Mutating a nanobody against ferredoxin

The most distinctive residue of this site on ferredoxin was a leucine set between two prolines, a nonpolar knob on a loop that both CDR1 and CDR2 of the starting nanobody reached. All structures here were predicted, and every change in binding came from a computational assessment of those interfaces, with nothing measured.

Target sequence: MTVQHEAETVGESHDLLEVWIDQDLCTGDGICAQYAPEVFELDIDGLAYVKGGDDELLQAPGATTPVPLPLLRDVTDSAKECPGDCIHVRRVSDKVEVYGPDAE

Starting nanobody: QVQLVESGGGLVQAGGSLRLSCAASGRTEGKYYLAWFRQAPGKEREFVAAVDDDGDTLYADSVKGRFTISRDNAKNTVFLQMNSLKPEDTAVYYCAAIVTHPGGEGYPVELYWGQGTQVTVSS

Co-folded model of the target and the binder:
Amino acid sequence: MTVQHEAETVGESHDLLEVWIDQDLCTGDGICAQYAPEVFELDIDGLAYVKGGDDELLQAPGATTPVPLPLLRDVTDSAKECPGDCIHVRRVSDKVEVYGPDAE
Amino acid sequence: QVQLVESGGGLVQAGGSLRLSCAASGRTEGKYYLAWFRQAPGKEREFVAAVDDDGDTLYADSVKGRFTISRDNAKNTVFLQMNSLKPEDTAVYYCAAIVTHPGGEGYPVELYWGQGTQVTVSS
């Protein structure tokens, strides 16, 4: 019963990802900013937003930023752990959501 | 708009090397990545490698350790050094640019494609 057979390698078969936050679902708990503070930040309204260039918060509905390459794991983890399920992560190449409420 | 022009493809024997170049022109304001994708006949286009404005890189597992992406200091040209080529690397290689909208206007990031350059690796 000791099946240590690895069904999957830890290979990082990656695609480029982009991320946005649905503020209507955001609980404001700050978990995303803890996981990836370079990508997410809580504003004074208590809601999380994605950052653009030069740490600018992108507050328009559906505002999207490409995920920094070193932070793909951190952003994906933040989406998994988000209590409001408000973080949408999708492939840049075909816009298919790979994590979040609209993921298949 | 961004225009991308690839060059450097060709025919090479297995174990050989090629260096692809991609010149980007047009509006590249904002945060953006330059990347290589490839598509073999009968397969879907797949990610190969990317480099961002800060010089950070990402590679597909199938090419890691063999391919190196780099970016010119002029910042509008990306290169893909392909070493230890295998027949399975045969594909059309596409340059891509991924750019954000200036000012955070709520649109998805933009993705632009080059015309592609053929790489053929013979056994």

At the outset, CDR1 and CDR2 gathered around that leucine, target Leu69, while CDR3 lay along target Thr64, Thr65, Pro66 and Val92. The binder's framework also took part, with Phe47 covering target His14, Asp15 and Leu16. Each candidate was made from the best design so far, called the parent, and compared with it.

1. The first candidate combined Y33I in CDR1 with G104S and E105F in CDR3. Binder Tyr33 had rested against target Pro66 and Leu69 and hydrogen-bonded to the Val67 backbone. Binder Gly104 had grazed target Leu58 and Ala60, while binder Glu105 had no stable partner. Computed binding went up, and this became the parent. Ile33 sat against target Leu16 and Leu69, Ser104 brushed target Leu58, and Phe105 skimmed the target loop from Glu56 to Ala60. An aliphatic side chain between leucines may have helped, as may removing a negative charge near an acidic protein, but the effects could not be separated.

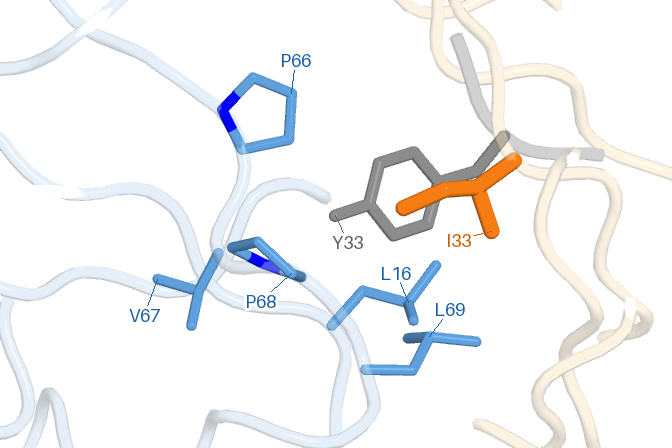
Y33I beside target Leu16, Pro66, Val67, Pro68 and Leu69, with the old side chain gray, the new one orange and target residues blue. Here and below, any dashes link polar atoms that lie close in one sampled model; the text follows the consensus of the predictions, so the two can differ.

2. T57A and Y59R changed CDR2, where Thr57 had lightly touched target Leu69 and binder Tyr59 had just reached target His14. The pair was predicted to diminish binding sharply. No reliable binding arrangement emerged. Such faint contacts hardly explained the loss, so one or both residues may have supported the nanobody's own structure.

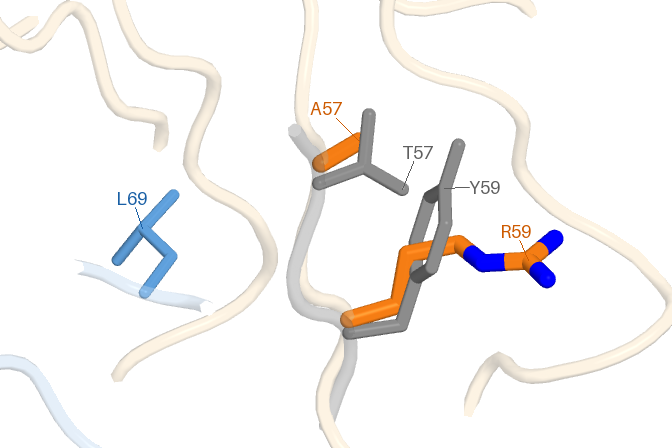
T57A and Y59R, shown with target Leu69.

3. Next came A50I in CDR2, with G106M and V109S in CDR3. Ala50 had nestled against target Leu16 and Leu69, Gly106 had grazed target Leu58, Ala60 and Ala63, and Val109 had covered target Thr64, Thr65 and Pro66. Computed binding fell steeply, and the complex could not be modelled with confidence. Crowding at position 50, a less flexible loop at 106 and lost nonpolar surface at 109 were all plausible causes.

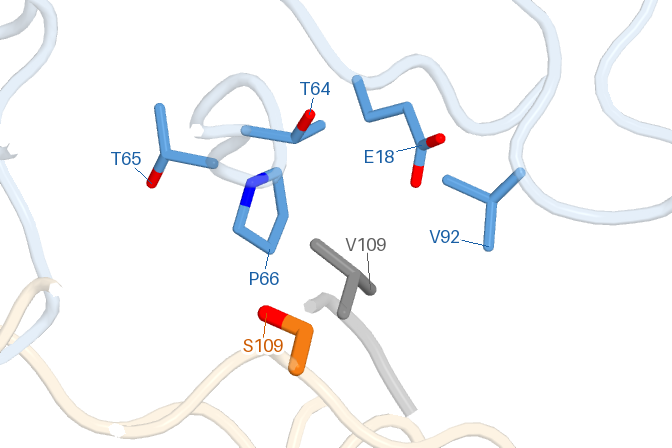
V109S near target Glu18, Thr64, Thr65, Pro66 and Val92.

4. I33V shortened the CDR1 residue lying against target Leu16 and Leu69, and Y107R replaced a CDR3 tyrosine in slight contact with target Thr64. The result was a large drop in computed binding, with no dependable placement of the binder. Valine may have been too short to meet the leucines well, though exchanging an aromatic ring for a flexible cation could equally have been responsible.

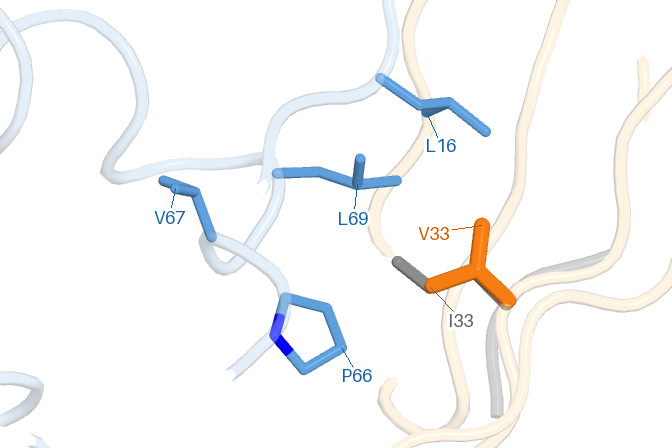
I33V with target Leu16, Pro66, Val67 and Leu69.

5. The single mutation P102S altered a CDR3 proline that had only brushed target Asp54. It was predicted to diminish binding greatly, and the binder's position became uncertain. Because proline restricts the backbone, its value probably lay in shaping CDR3 more than in that marginal contact.

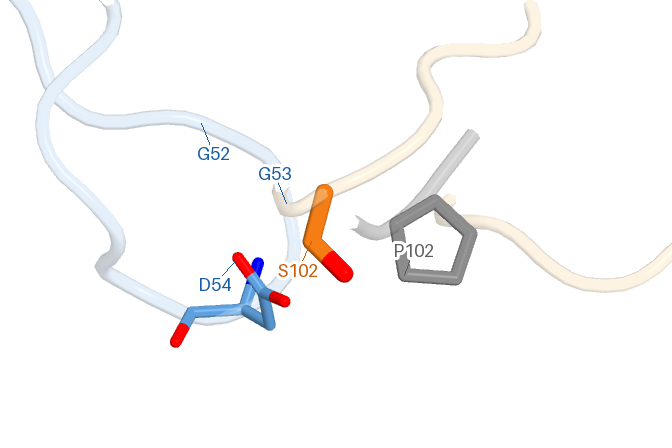
P102S near target Gly52, Gly53 and Asp54.

6. I98L and T100Y came together in the first part of CDR3. Ile98 had contacted target Leu16, Pro66 and Val92, and Thr100 had leaned on target Pro66. Computed binding rose, so both were carried forward. Leu98 kept target Pro66 and Val92, and Tyr100 also met that proline. Binder residues 33, 50 and 98 all gave up target Leu16, and binder Val109 lost target Thr64. Aromatic rings often stack well on proline, which might have outweighed those losses, although neither mutation was tested alone.

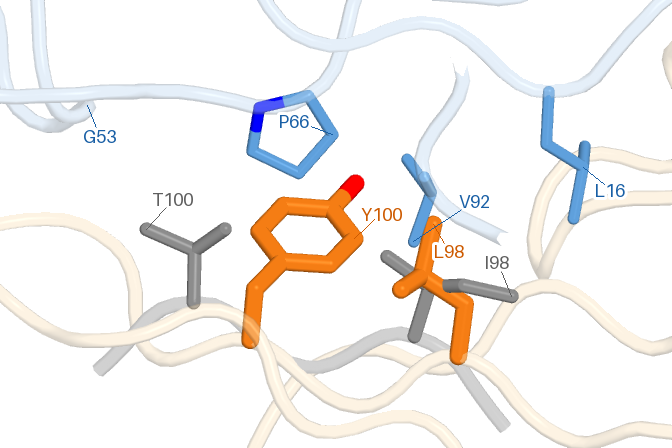
I98L and T100Y among target Leu16, Gly53, Pro66 and Val92.

7. This candidate paired D52T in CDR2 with S104D in CDR3. Binder Asp52 had pressed against target Leu69, and Ser104 had skimmed target Leu58. Computed binding went far down. The binder shifted, with Thr52 still on target Leu69 and Asp104 lacking a lasting partner. A new carboxylate near an acidic target loop may have been repelled, or the branched threonine may have disturbed CDR2.

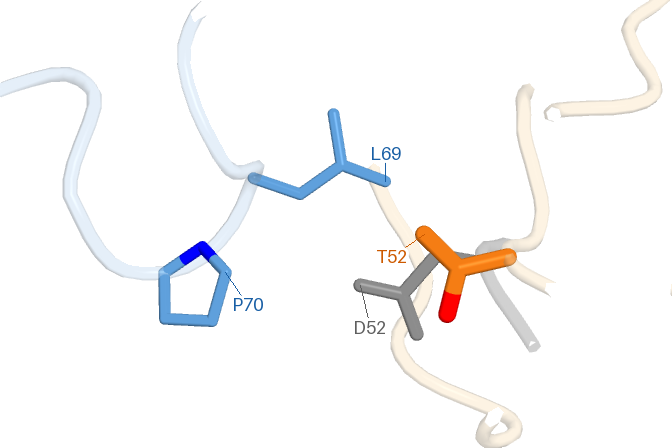
D52T beside target Leu69 and Pro70.

8. G106D gave an acidic side chain to a CDR3 glycine that had lightly touched target Leu58 and Ala63. It was predicted to diminish binding. The nanobody docked differently, and Asp106 made no consistent contact. The loop may have needed glycine's small size or backbone freedom, which would also fit the result for the candidate carrying methionine here.

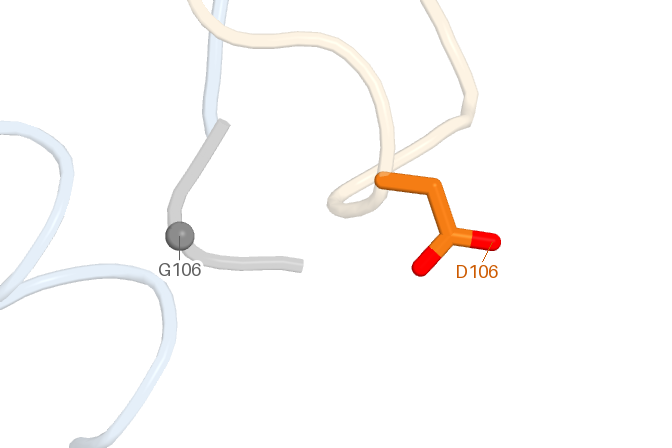
G106D, with no target residue close enough to be drawn.

9. With A50F, a phenyl ring was added to the CDR2 alanine that sat against target Leu69. Computed binding dropped heavily, and no convincing complex was found. This isolated change suggested that there was room for little more than a methyl group, in keeping with the earlier candidate containing isoleucine here.

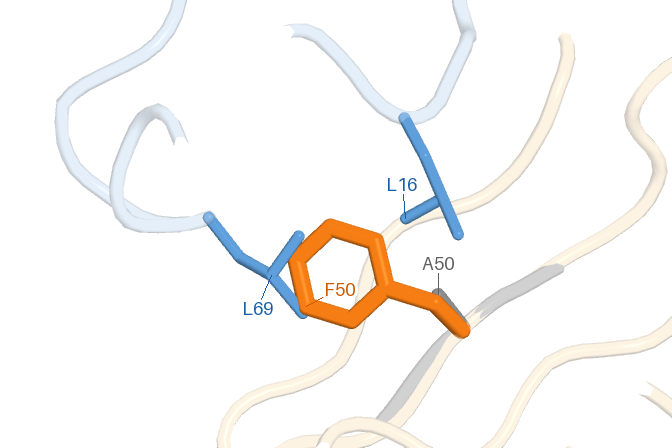
A50F next to target Leu16 and Leu69.

10. A50R was combined with F105V in CDR3. In the parent, Ala50 contacted target Leu69 and Phe105 rested on target Ala60. Together they were predicted to diminish binding severely. The binder adopted another orientation, in which Arg50 formed a salt bridge with target Asp43 and touched target Ile44, while Val105 met target Tyr35. Arginine probably could not fit the original interface, and a salt bridge elsewhere did not appear to compensate.

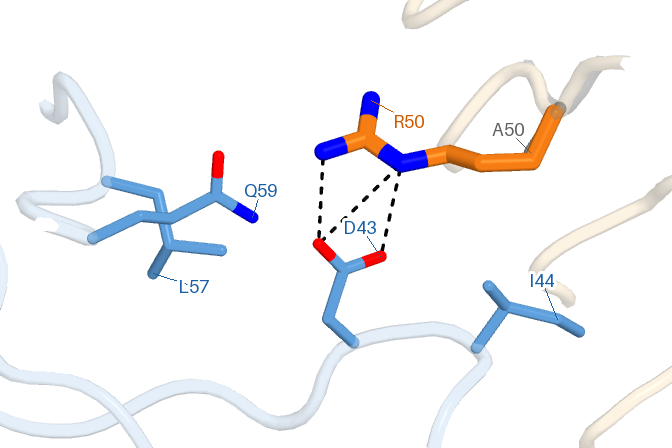
A50R with target Asp43, Ile44, Leu57 and Gln59.

11. I33S put a small polar residue in CDR1, where isoleucine had lain against target Leu69. Computed binding went down a long way, leaving no trustworthy model of the complex. Taken with the tyrosine and valine variants, this suggested that position 33 needed enough nonpolar bulk to cover the leucine.

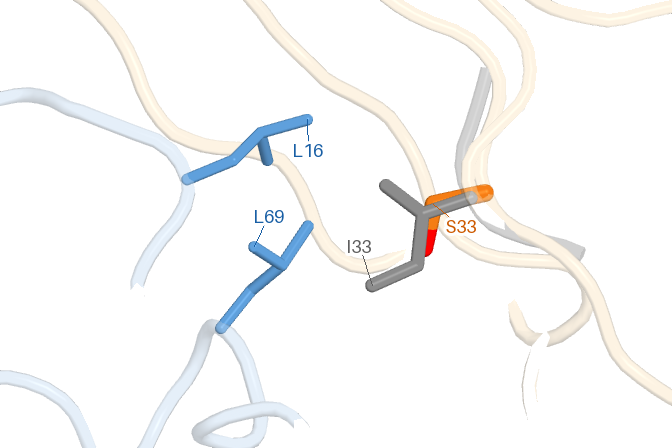
I33S beside target Leu16 and Leu69.

12. H101P replaced a CDR3 histidine that had no persistent contact with the target. The mutation was predicted to boost binding and joined the parent. Pro101 made a backbone-to-backbone hydrogen bond with target Gly53 and settled against target Leu58. Elsewhere, binder Lys31 reached target Gly53, binder Gly103 gained a backbone hydrogen bond to target Asp54, and binder Val109 recovered target Thr64, though framework Trp113 left target Ser93. Proline likely held CDR3 in a shape that matched the target loop, accepting the hydrogen bond through its carbonyl.

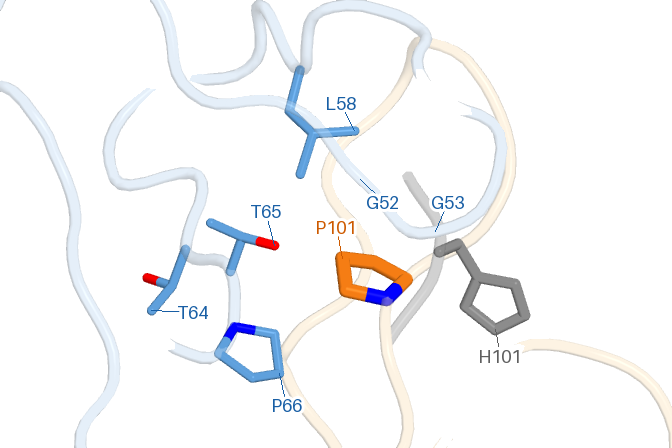
H101P among target Gly52, Gly53, Leu58, Thr64, Thr65 and Pro66.

13. G103S and V109P both fell in CDR3. Gly103 had made the backbone hydrogen bond to target Asp54, and Val109 had spanned target Thr64, Thr65 and Pro66. A steep fall in computed binding followed. The binder slid, leaving Ser103 just touching target Glu56, Pro109 on only target Thr64 and Pro66, and Pro101 away from target Leu58. Both mutations restricted the backbone, and this combination may have bent the loop out of register.

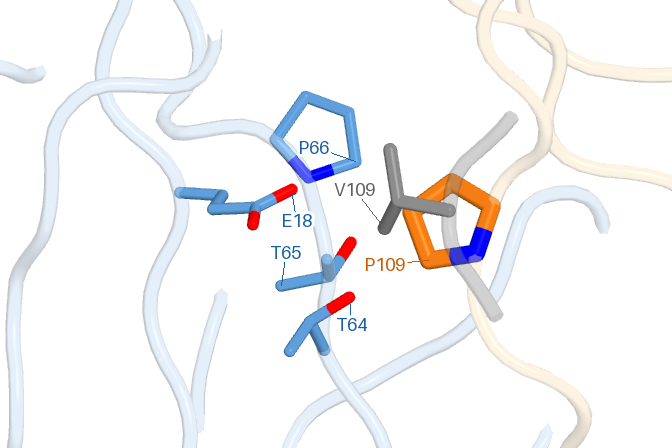
V109P against target Glu18, Thr64, Thr65 and Pro66.

14. Here V109P was paired with Y107N. Tyr107 had grazed target Thr64, at one end of the stretch covered by binder Val109. Computed binding decreased sharply. In the shifted complex, Asn107 had no regular partner, Pro109 retained only target Pro66, and Pro101 lost both its hydrogen bond to target Gly53 and its contact with target Leu58. Those distant losses suggested that the pair had reshaped much of CDR3.

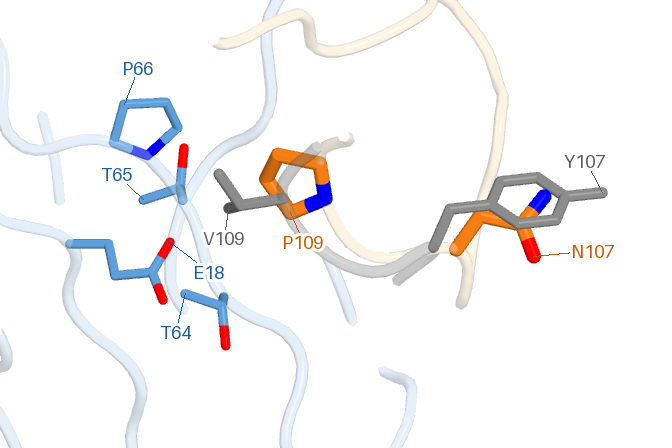
Y107N and V109P with target Glu18, Thr64, Thr65 and Pro66.

15. Another candidate joined Y107N to D56N in CDR2. Binder Asp56 had rested on target Pro70, and Tyr107 had brushed target Thr64. Computed binding was essentially unchanged, and the parent stayed. Asn56 kept the proline contact, while Asn107 made no steady one. Unless two effects cancelled, neither the charge at 56 nor the ring at 107 mattered much in this parent, so Y107N alone seemed unlikely to explain the previous result.

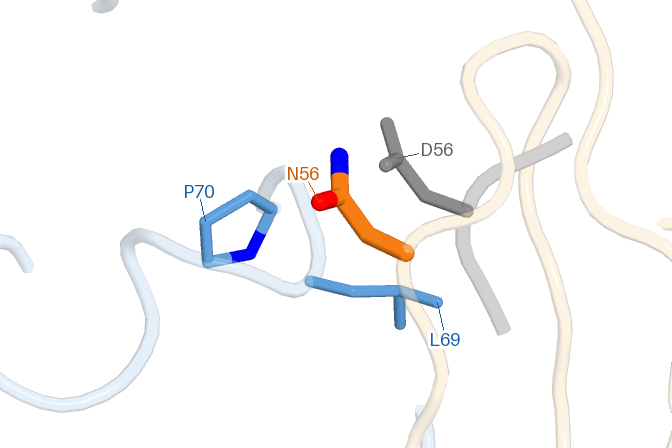
D56N beside target Leu69 and Pro70.

16. P108T with V109P moved a CDR3 proline one place along. Pro108 had made no stable target contact, while Val109 had covered target Thr64, Thr65 and Pro66. The pair was predicted to boost binding and was kept. Pro109 held those residues and added target Glu18, and Thr108 skimmed target Gly62 and Thr64. Binder Tyr107 gained a backbone-to-backbone hydrogen bond with target Thr64 and Trp113 returned to target Ser93, although Gly103 lost its bond to target Asp54. Both earlier V109P candidates had retained Pro108, so consecutive prolines may have imposed a shape that threonine relaxed.

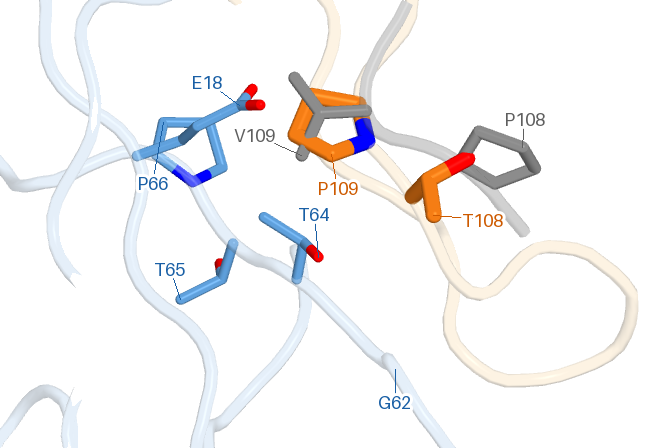
P108T and V109P near target Glu18, Gly62, Thr64, Thr65 and Pro66.

Candidate 16 was the best overall, with a confidently modelled interface and computed binding far above that of the starting nanobody. It carried Y33I, I98L, T100Y, H101P, G104S, E105F, P108T and V109P.

Final nanobody: QVQLVESGGGLVQAGGSLRLSCAASGRTEGKYILAWFRQAPGKEREFVAAVDDDGDTLYADSVKGRFTISRDNAKNTVFLQMNSLKPEDTAVYYCAALVYPPGSFGYTPELYWGQGTQVTVSS

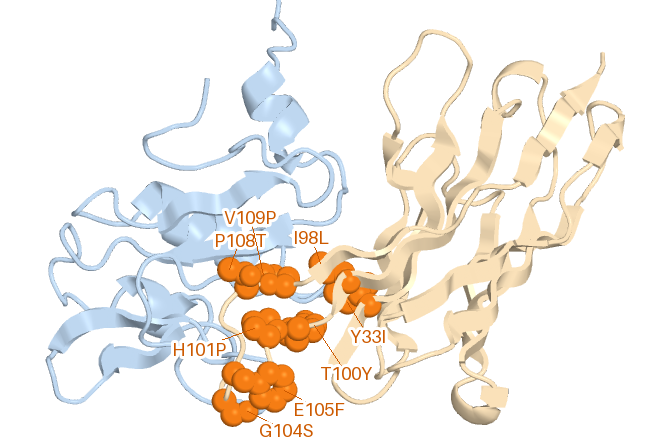
The whole final complex, with the target pale blue, the binder pale orange and side chains that differ from the start as orange spheres.

Around target Leu69, the predictions favored a close, mostly nonpolar fit: isoleucine at binder position 33 and a small alanine at 50, supported by binder Asp52 and Leu58. Framework Phe37 and Phe47 covered target Leu16, although neither was varied. Around target Pro66 and Val92, the favored design used aliphatic Leu98 and Leu111 along with an aromatic ring at binder position 100.

Along the target stretch from Gly53 to Pro66, the predictions appeared to reward CDR3 shape and backbone hydrogen bonds. That meant prolines at binder positions 101 and 102, glycines retained at 103 and 106, and proline at 109 when threonine preceded it. They disfavored bulk at 50, a small polar residue at 33, and candidates with adjacent prolines at 108 and 109 or a new aspartate at 104 or 106.